# Reading a nanobody interface with a Thermus ComEA-related protein

The starting design is a 117-residue nanobody that sits against a loop and the neighboring helices of its target, a competence protein ComEA-related protein from Thermus. Every structure and binding effect described here is computed, not measured.

Target sequence: MRVEALGKVAPLPQAQTPVSLNEASLEELMALPGIGPVLARRIVEGRPYARVEDLLKVKGIGPATLERLRPYLRP

Starting nanobody: EVQLVESGGGLVQPGRSLTLSCAASGFTTSATNMGWYRQAPGKQRELVAAIHRDGTNDADSVKGRFTISRDNAKNSIYLQMNSLRPEDTALYYCAAVELDSSGRTYWGQGTQVTVSS

A model of the two together, with the target as the first chain:
Amino acid sequence: MRVEALGKVAPLPQAQTPVSLNEASLEELMALPGIGPVLARRIVEGRPYARVEDLLKVKGIGPATLERLRPYLRP
Amino acid sequence: EVQLVESGGGLVQPGRSLTLSCAASGFTTSATNMGWYRQAPGKQRELVAAIHRDGTNDADSVKGRFTISRDNAKNSIYLQMNSLRPEDTALYYCAAVELDSSGRTYWGQGTQVTVSS
């Protein structure tokens, strides 16, 4: 087994500030779990968001996806 | 050139009302999403109300007290602020989000609202 394939576990997720729905770059949005280029652009097109829950208005983002993303997000 | 110019801020007593205005130029407000943000000293800027093609939203902290609206004839948006509280004291910004490829936000210079006895 190659150490490089497992070495990504050694730097565990950083104590990162939440990603801003209103200010994050497309690249920062695409770093979120399950968010590819299409959903990231839809998130940008729906700005601004008053609450994280307003993501439910974005086509392709349902309640399960919102709950998965919530720990990583702020408005 | 995109410009947003806020007005209507001032000093008011708690429980009173203010209306903020934002005159836009360089784009049509009905063709974009817009919002009102506020920033108190030492705090992060927060969205308090947003207006989209399909409706409006407000933040939980202001729910029921602030109403955003648009007047297409004047190419302007407004924020009606009722039942003002000292914690509403902040610099209020009008913002517009470019819908095309960039997602860029354009900001006004801000108008100060101070709620104090």
């Amino acid at each position: 087994m190659r150490v490089e394939a497992l070495g990504k576990v050694a730097p565990l997720p950083q104590a990162q500030t939440p990603v801003s729905l209103n200010e994050a770059s497309l690249e920062e949005l695409m770093a979120l779990p399950g968010i590819g280029p299409v959903l990231a652009r839809r998130i940008v097109e729906g700005r601004p968001y008053a609450r994280v829950e307003d993501l439910l208005k974005v086509k392709g983002i349902g309640p399960a996806t919102l709950e998965r993303l919530r720990p990583y997000l702020r408005p | 050139e995109v410009q947003l110019v806020e007005s209507g801020g001032g000093l008011v007593q708690p429980g009173r009302s203010l209306t903020l205005s934002c005159a836009a130029s360089g784009f049509t407000t009905s063709a974009t999403n817009m919002g009102w943000y506020r920033q108190a000293p030492g705090k992060q800027r927060e969205l308090v109300a947003a207006i989209h093609r399909d409706g409006t939203n407000d933040a939980d902290s202001v729910k029921g007290r602030f109403t955003i609206s648009r007047d297409n004839a004047k190419n302007s948006i407004y924020l009606q602020m009722n039942s003002l509280r000292p914690e509403d004291t902040a610099l209020y910004y009008c913002a517009a989000v470019e819908l095309d490829s960039s997602g860029r936000t354009y900001w006004g210079q801000g108008t100060q609202v101070t709620v104090s006895s």

Numbering runs sequentially along each chain, with no antibody scheme. The target loop from R47 to R51 is the center of the site. The nanobody's L47, A50 and H52 gather around target P48, and its V97 rests against target R47. Binder N33 and H52 hydrogen-bond to the target backbone, the former at E45 and R47, the latter at P48.

Farther out, binder N57 hydrogen-bonds to target K57, binder D58 and D60 engage target R51, and binder R45 forms a salt bridge with target E23. All substitutions are in the nanobody.

## Trial 1: V97I

V97I appears to have essentially no effect on predicted binding. Isoleucine lies against target R47 just as valine does, so the extra carbon in CDR3 seems to add little. Binder N57 also switches its hydrogen bond from target K57 to D54. The start remains the running best.

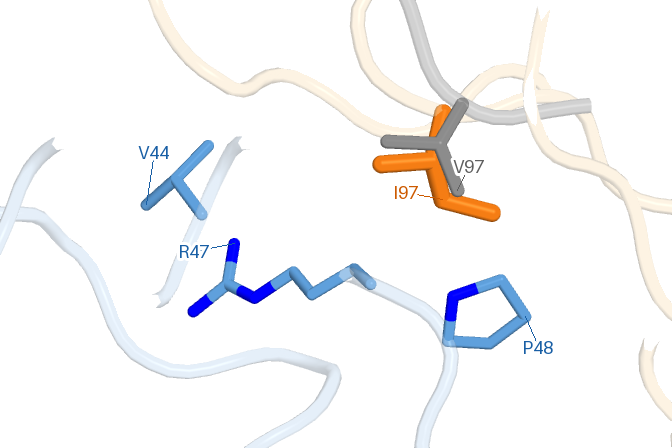
V97I beside target V44, R47 and P48, with the old side chain gray, the new one orange and target residues blue. The close-ups each come from a single predicted structure, whose polar contacts are dashed; the text counts only contacts that most of the models share.

## Trial 2: A31T and H52N

The computed effect of A31T with H52N on binding is negative, and the variant cannot be placed reliably. Binder A31 has no steady contact to lose, whereas H52 both touches target P48 and bonds to its backbone. Losing that ring is the likelier cause.

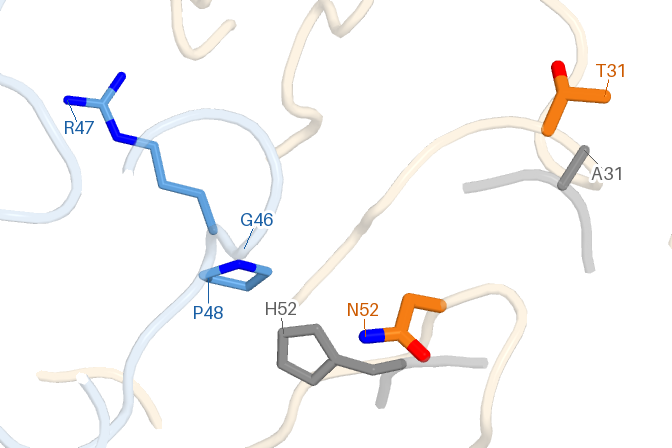
H52N and A31T, with target G46, R47 and P48.

## Trial 3: A50V and V97M

With A50V and V97M, predicted affinity probably sinks below the running best. No dependable binding geometry emerges. Binder A50 and V97 already touch target P48 and R47, respectively, so either larger replacement might fit poorly against the loop.

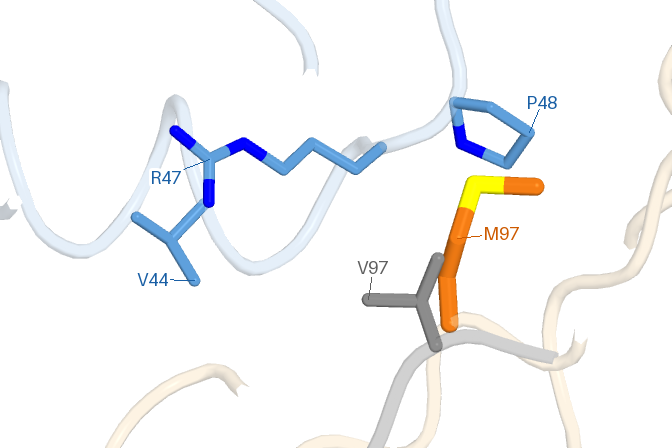
V97M overlaid on the earlier pose, near target V44, R47 and P48.

## Trial 4: N57K and D58Y

By the model's reckoning, the N57K and D58Y variant is a weaker binder than the running best. Its placement is uncertain, but lysine would put a positive charge near target K57, the asparagine's former partner. Binder D58 bonds to target R51 through its backbone, which tyrosine could in principle also do.

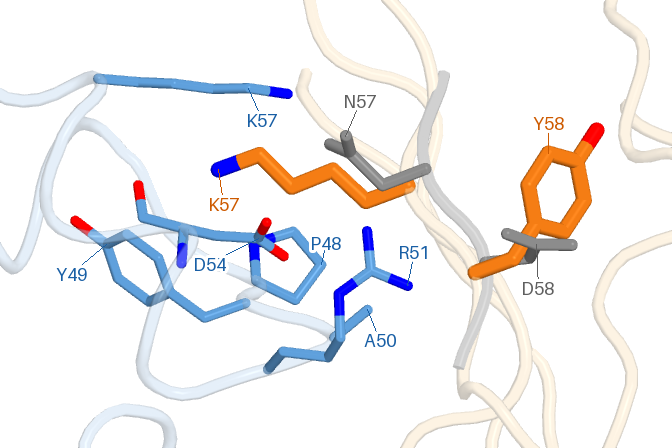
N57K and D58Y overlaid on the earlier pose, near target R51, D54 and K57.

## Trial 5: N33F and S101A

With N33F and S101A, the modelled interaction is undermined and has no clear geometry. Phenylalanine cannot reproduce the asparagine side chain's hydrogen bonds to the target backbone at E45 and R47. That seems the likelier cost, since binder S101 only grazes target L26.

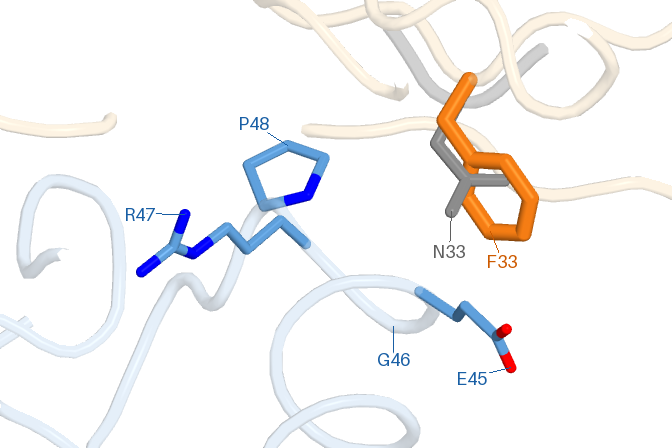
N33F overlaid on the earlier pose, near target E45 through P48.

## Trial 6: N33Q and H52T

For N33Q with H52T, the predicted verdict is destabilizing for binding. Both replacements are polar, yet the variant finds no convincing pose. Bonds to the target backbone need precise spacing, so glutamine may reach too far, or threonine not far enough.

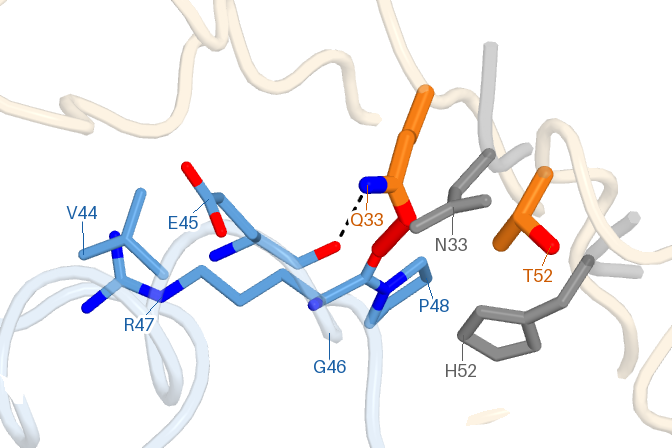
N33Q and H52T, with target V44 through P48.

## Trial 7: H52Y and G103Y

H52Y with G103Y appears to improve predicted binding greatly. In CDR2, Y52 keeps histidine's contacts with target P48 and adds a hydrogen bond to target K57. In CDR3, where glycine only brushes the surface, Y103 lies against target L26, R41 and V44. Binder N57 shifts from target K57 to R51 and D54.

Tyrosine plausibly supplies polar reach at one site and a broad packing surface at the other, though their contributions cannot be separated. Both substitutions carry forward in the new running best.

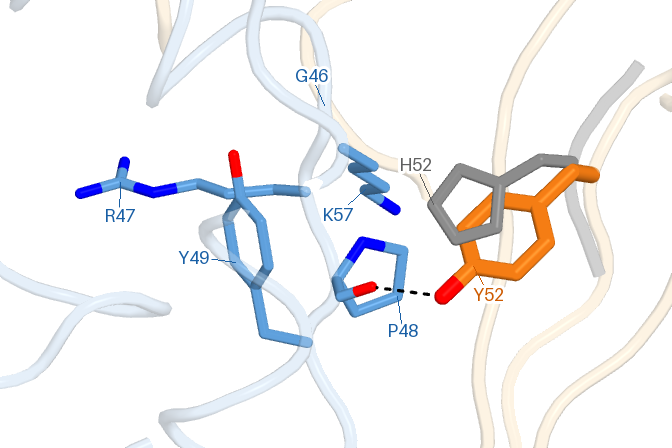
H52Y, with target R47, P48, Y49 and K57.

## Trial 8: R53K and V97W

The predicted effect of R53K with V97W is strongly negative, and the pose is unresolved. Binder R53 has no lasting target contact, while V97 now touches target R47 and P48. Tryptophan's fused rings may be the wrong shape for that space.

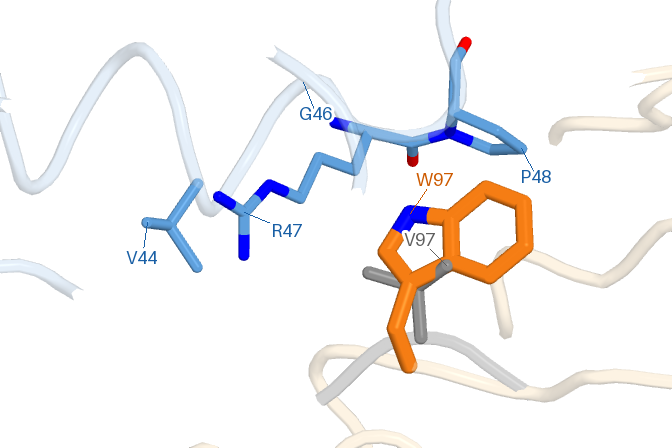
V97W overlaid on the earlier pose, near target V44, R47 and P48.

## Trial 9: N33D and Y103R

The N33D and Y103R variant's computed affinity probably falls far below the running best, and its contacts cannot be assigned. Aspartate lacks asparagine's hydrogen-bond donor for the target backbone. Arginine replaces a packed ring with a positive charge near target R41. Either could be costly.

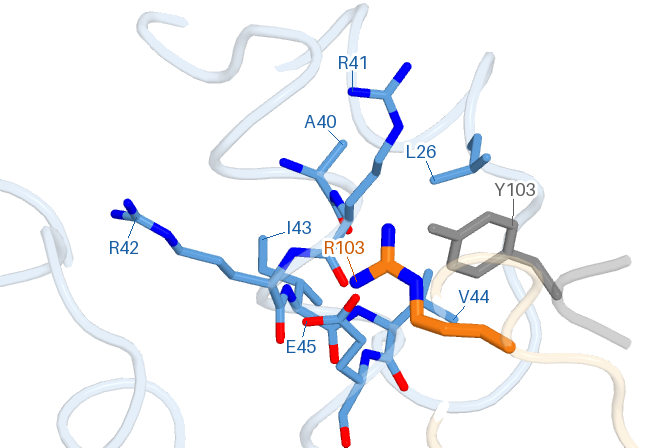
Y103R overlaid on the earlier pose, near target L26, R41, V44 and E45.

## Trial 10: N33D and T105H

The model rates the N33D and T105H variant a far weaker binder than the running best, again without a trustworthy pose. Binder T105 hardly reaches target N22. The repeated drop casts suspicion on N33D, whose charge would face target backbone oxygens, although it is never tested alone.

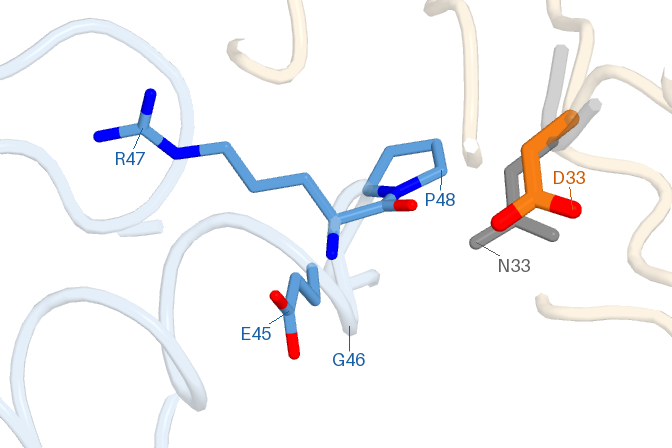
N33D overlaid on the earlier pose, near target E45 through P48.

## Trial 11: Y52W and N57I

Y52W and N57I together severely undermine the predicted interaction, leaving its arrangement uncertain. Tryptophan lacks the hydroxyl that likely links binder Y52 to target K57. Isoleucine's side chain cannot replace binder N57's hydrogen bonds to target R51 and D54. This charged patch seems to prefer polar partners.

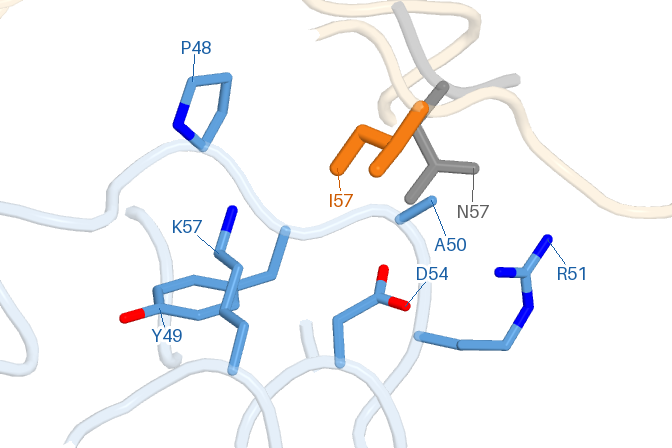
N57I, with target A50, R51, D54 and K57.

## Trial 12: G35Y

The computed verdict on G35Y is strongly destabilizing for binding. This CDR1 glycine only just meets target P48, and the tyrosine variant has no settled pose. A light contact need not mean spare room: the ring probably occupies space the target loop needs.

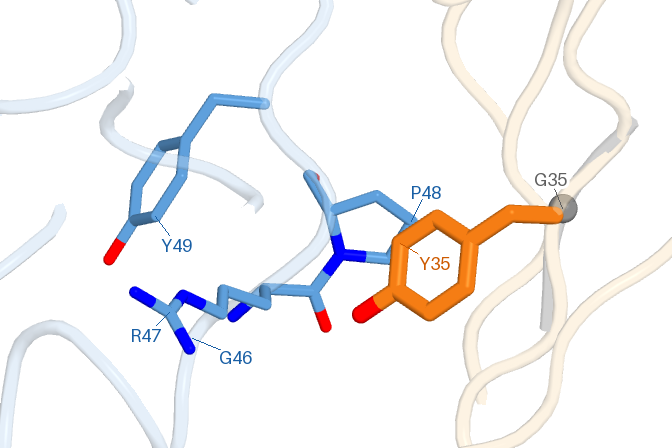
G35Y overlaid on the earlier pose, near target G46 through Y49.

## Trial 13: N57R and D58W

N57R with D58W appears to impair modelled binding severely. The arginine forms a salt bridge with target D54, but also sits near the like charge of target K57. The hydrogen bonds from both original residues to target R51 disappear, and the tryptophan merely skims target A50 and R51. Repulsion and lost bonds plausibly outweigh the salt bridge.

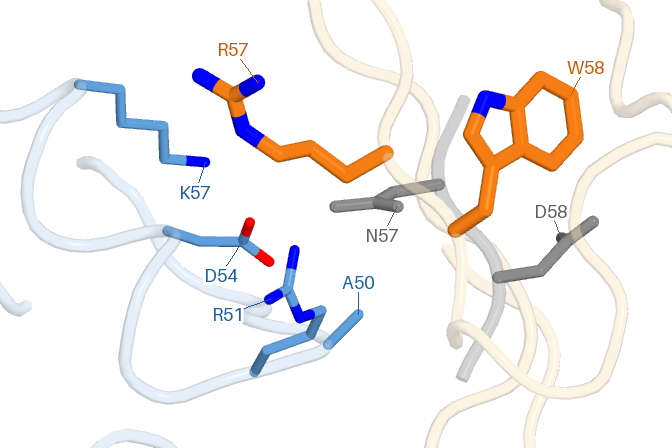
N57R and D58W, with target A50, R51, D54 and K57.

## Trial 14: V97Y

The predicted effect of V97Y on binding is positive. Tyrosine rests on target R47 and P48, as valine does, but contacts shift elsewhere. Binder Y37 and Y103 gain hydrogen bonds to target N22 and E45, respectively, while binder N57 loses its bond to target R51 and binder W107 leaves target E23.

A single flat ring may suit the arginine and proline surface and subtly reseat the nanobody. V97Y joins the running best.

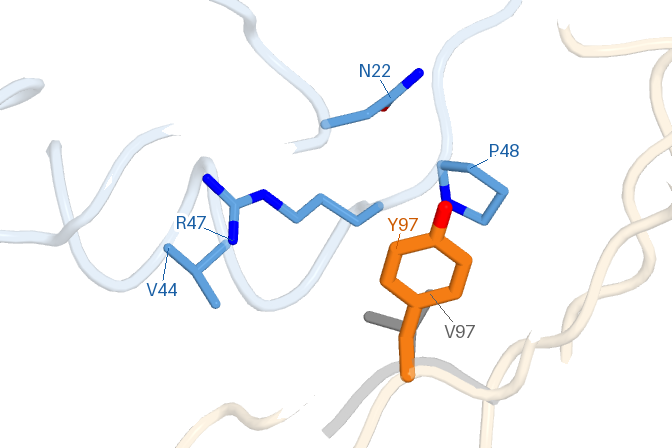
V97Y, with target N22, V44, R47 and P48.

## Trial 15: A50V and T105D

With A50V and T105D, expected affinity probably drops far below the running best, and no reliable pose remains. A50V again features in a loss, suggesting little room against target P48. A new charge near target N22 could also contribute.

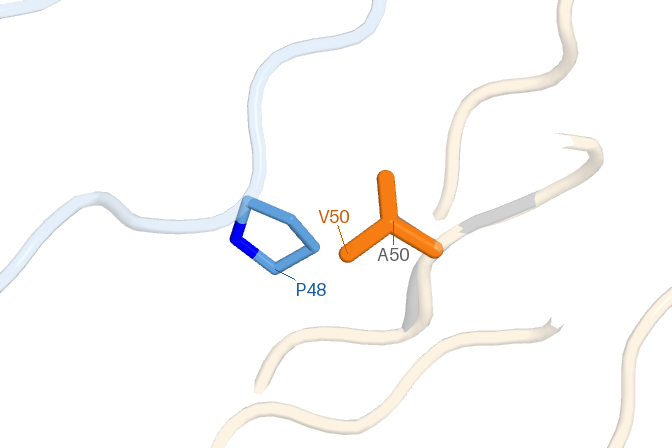
A50V overlaid on the earlier pose, beside target P48.

## Trial 16: Y52E

By the model's reckoning, Y52E makes a far weaker binder than the running best. Tyrosine bonds to target K57 and the backbone of target P48, while glutamate's contacts are undetermined. Glutamate might attract the lysine, but it cannot donate a hydrogen bond to a backbone oxygen, which may explain the loss.

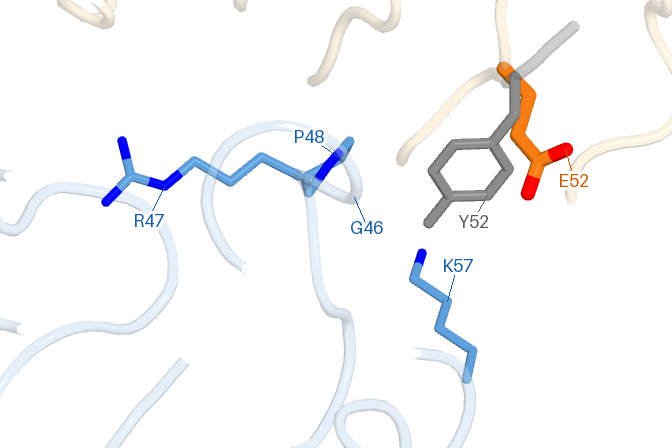
Y52E, with target G46, R47, P48 and K57.

## Trial 17: D58E and Y97F

D58E and Y97F together badly undermine the computed interaction. Binder position 58 goes from grazing target A50 to having no consistent contact. Phenylalanine still covers target R47 and P48, but the bonds from binder Y37 to target N22 and binder Y103 to target E45 vanish.

Those are the bonds that accompany V97Y, so the hydroxyl may help seat the interface. A cost from D58E cannot be excluded.

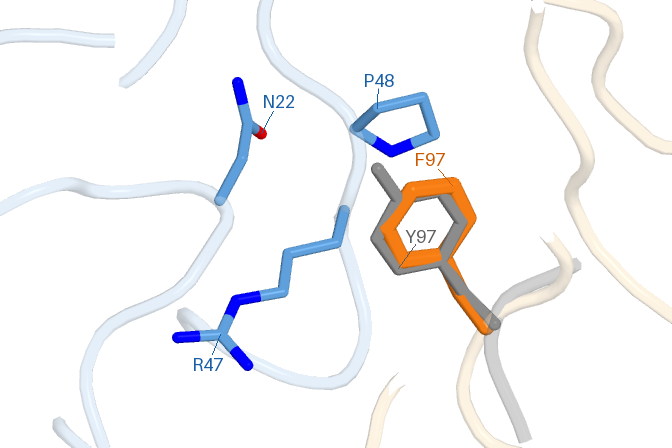
Y97F, with target N22, R47 and P48.

## Trial 18: Y52K and N57V

For Y52K with N57V, the modelled verdict is destabilizing for binding. Lysine bonds to the target backbone at G46 and P48 but gives up tyrosine's link to target K57. Valine trades asparagine's bond to target D54 for contact with target A50, and binder Y37 loses its bond to target N22. The new contacts apparently fail to compensate.

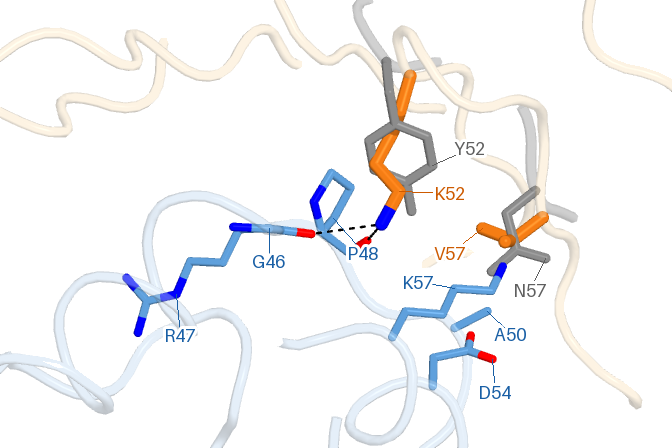
Y52K and N57V, with target G46, P48, A50, D54 and K57.

## Trial 19: D58Y and E98L

D58Y with E98L appears to improve predicted binding. Binder Y58 makes a backbone hydrogen bond to target R51, where aspartate only brushes target A50. Binder position 98 has no steady contact before or after, and binder Y103 loses its bond to target E45. These contacts do not clearly explain the gain or assign it to either substitution. Both carry forward.

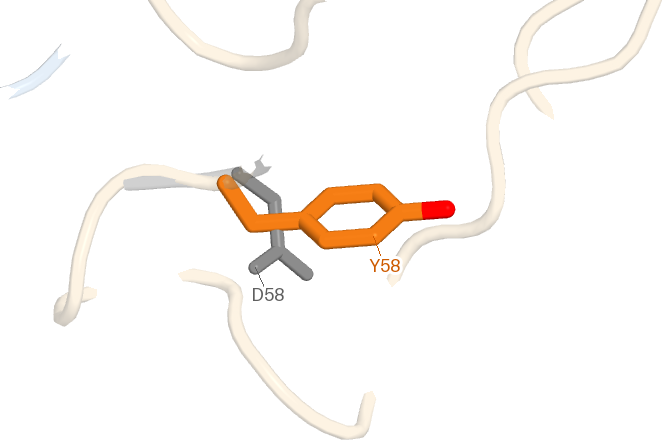
D58Y, with no target residue close enough to be drawn.

## The overall best design

The best design carries H52Y, D58Y, V97Y, E98L and G103Y. It is predicted to bind far better than the start, and its interface is modelled with confidence.

Final nanobody: EVQLVESGGGLVQPGRSLTLSCAASGFTTSATNMGWYRQAPGKQRELVAAIYRDGTNYADSVKGRFTISRDNAKNSIYLQMNSLRPEDTALYYCAAYLLDSSYRTYWGQGTQVTVSS

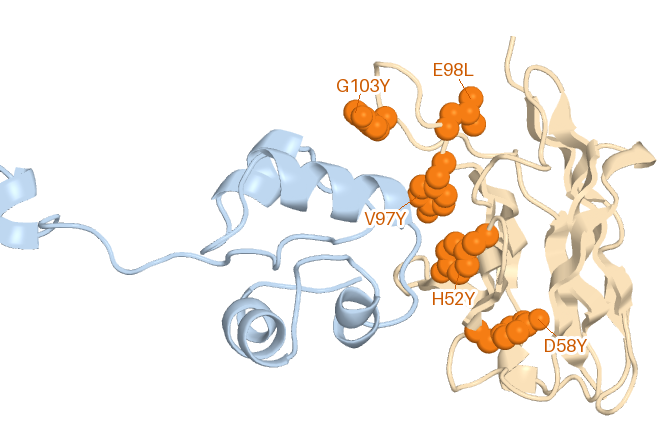
The final complex, with the target pale blue, the binder pale orange and side chains that differ from the start as orange spheres.

## What this target wants from a binder

The predictions favor a close fit around target R47 and P48, combined with hydrogen bonds to the nearby backbone. On the nanobody, that means asparagine at 33, tyrosines at 52 and 97, and small residues at 35 and probably 50, with L47 packing alongside. Binder Y103 extends the interface over target L26 and V44. Among the gains, only V97Y is isolated by its own trial.

At the target's charged patch of R51, D54 and K57, the predictions favor neutral, polar side chains at binder 52 and 57, while binder D60 supplies a salt bridge. Binder Y58 and L98 are favored as a pair, without a clear side-chain contact to explain why.

The clearest things to avoid are tyrosine at binder 35 and glutamate at 52. Paired substitutions also caution against replacing the binder's N33, enlarging its A50, putting positive or hydrophobic residues at 57, and exchanging the tyrosines at 52, 97 or 103. Where the target offers backbone oxygens, the models prefer a hydrogen-bond donor with the reach to meet them.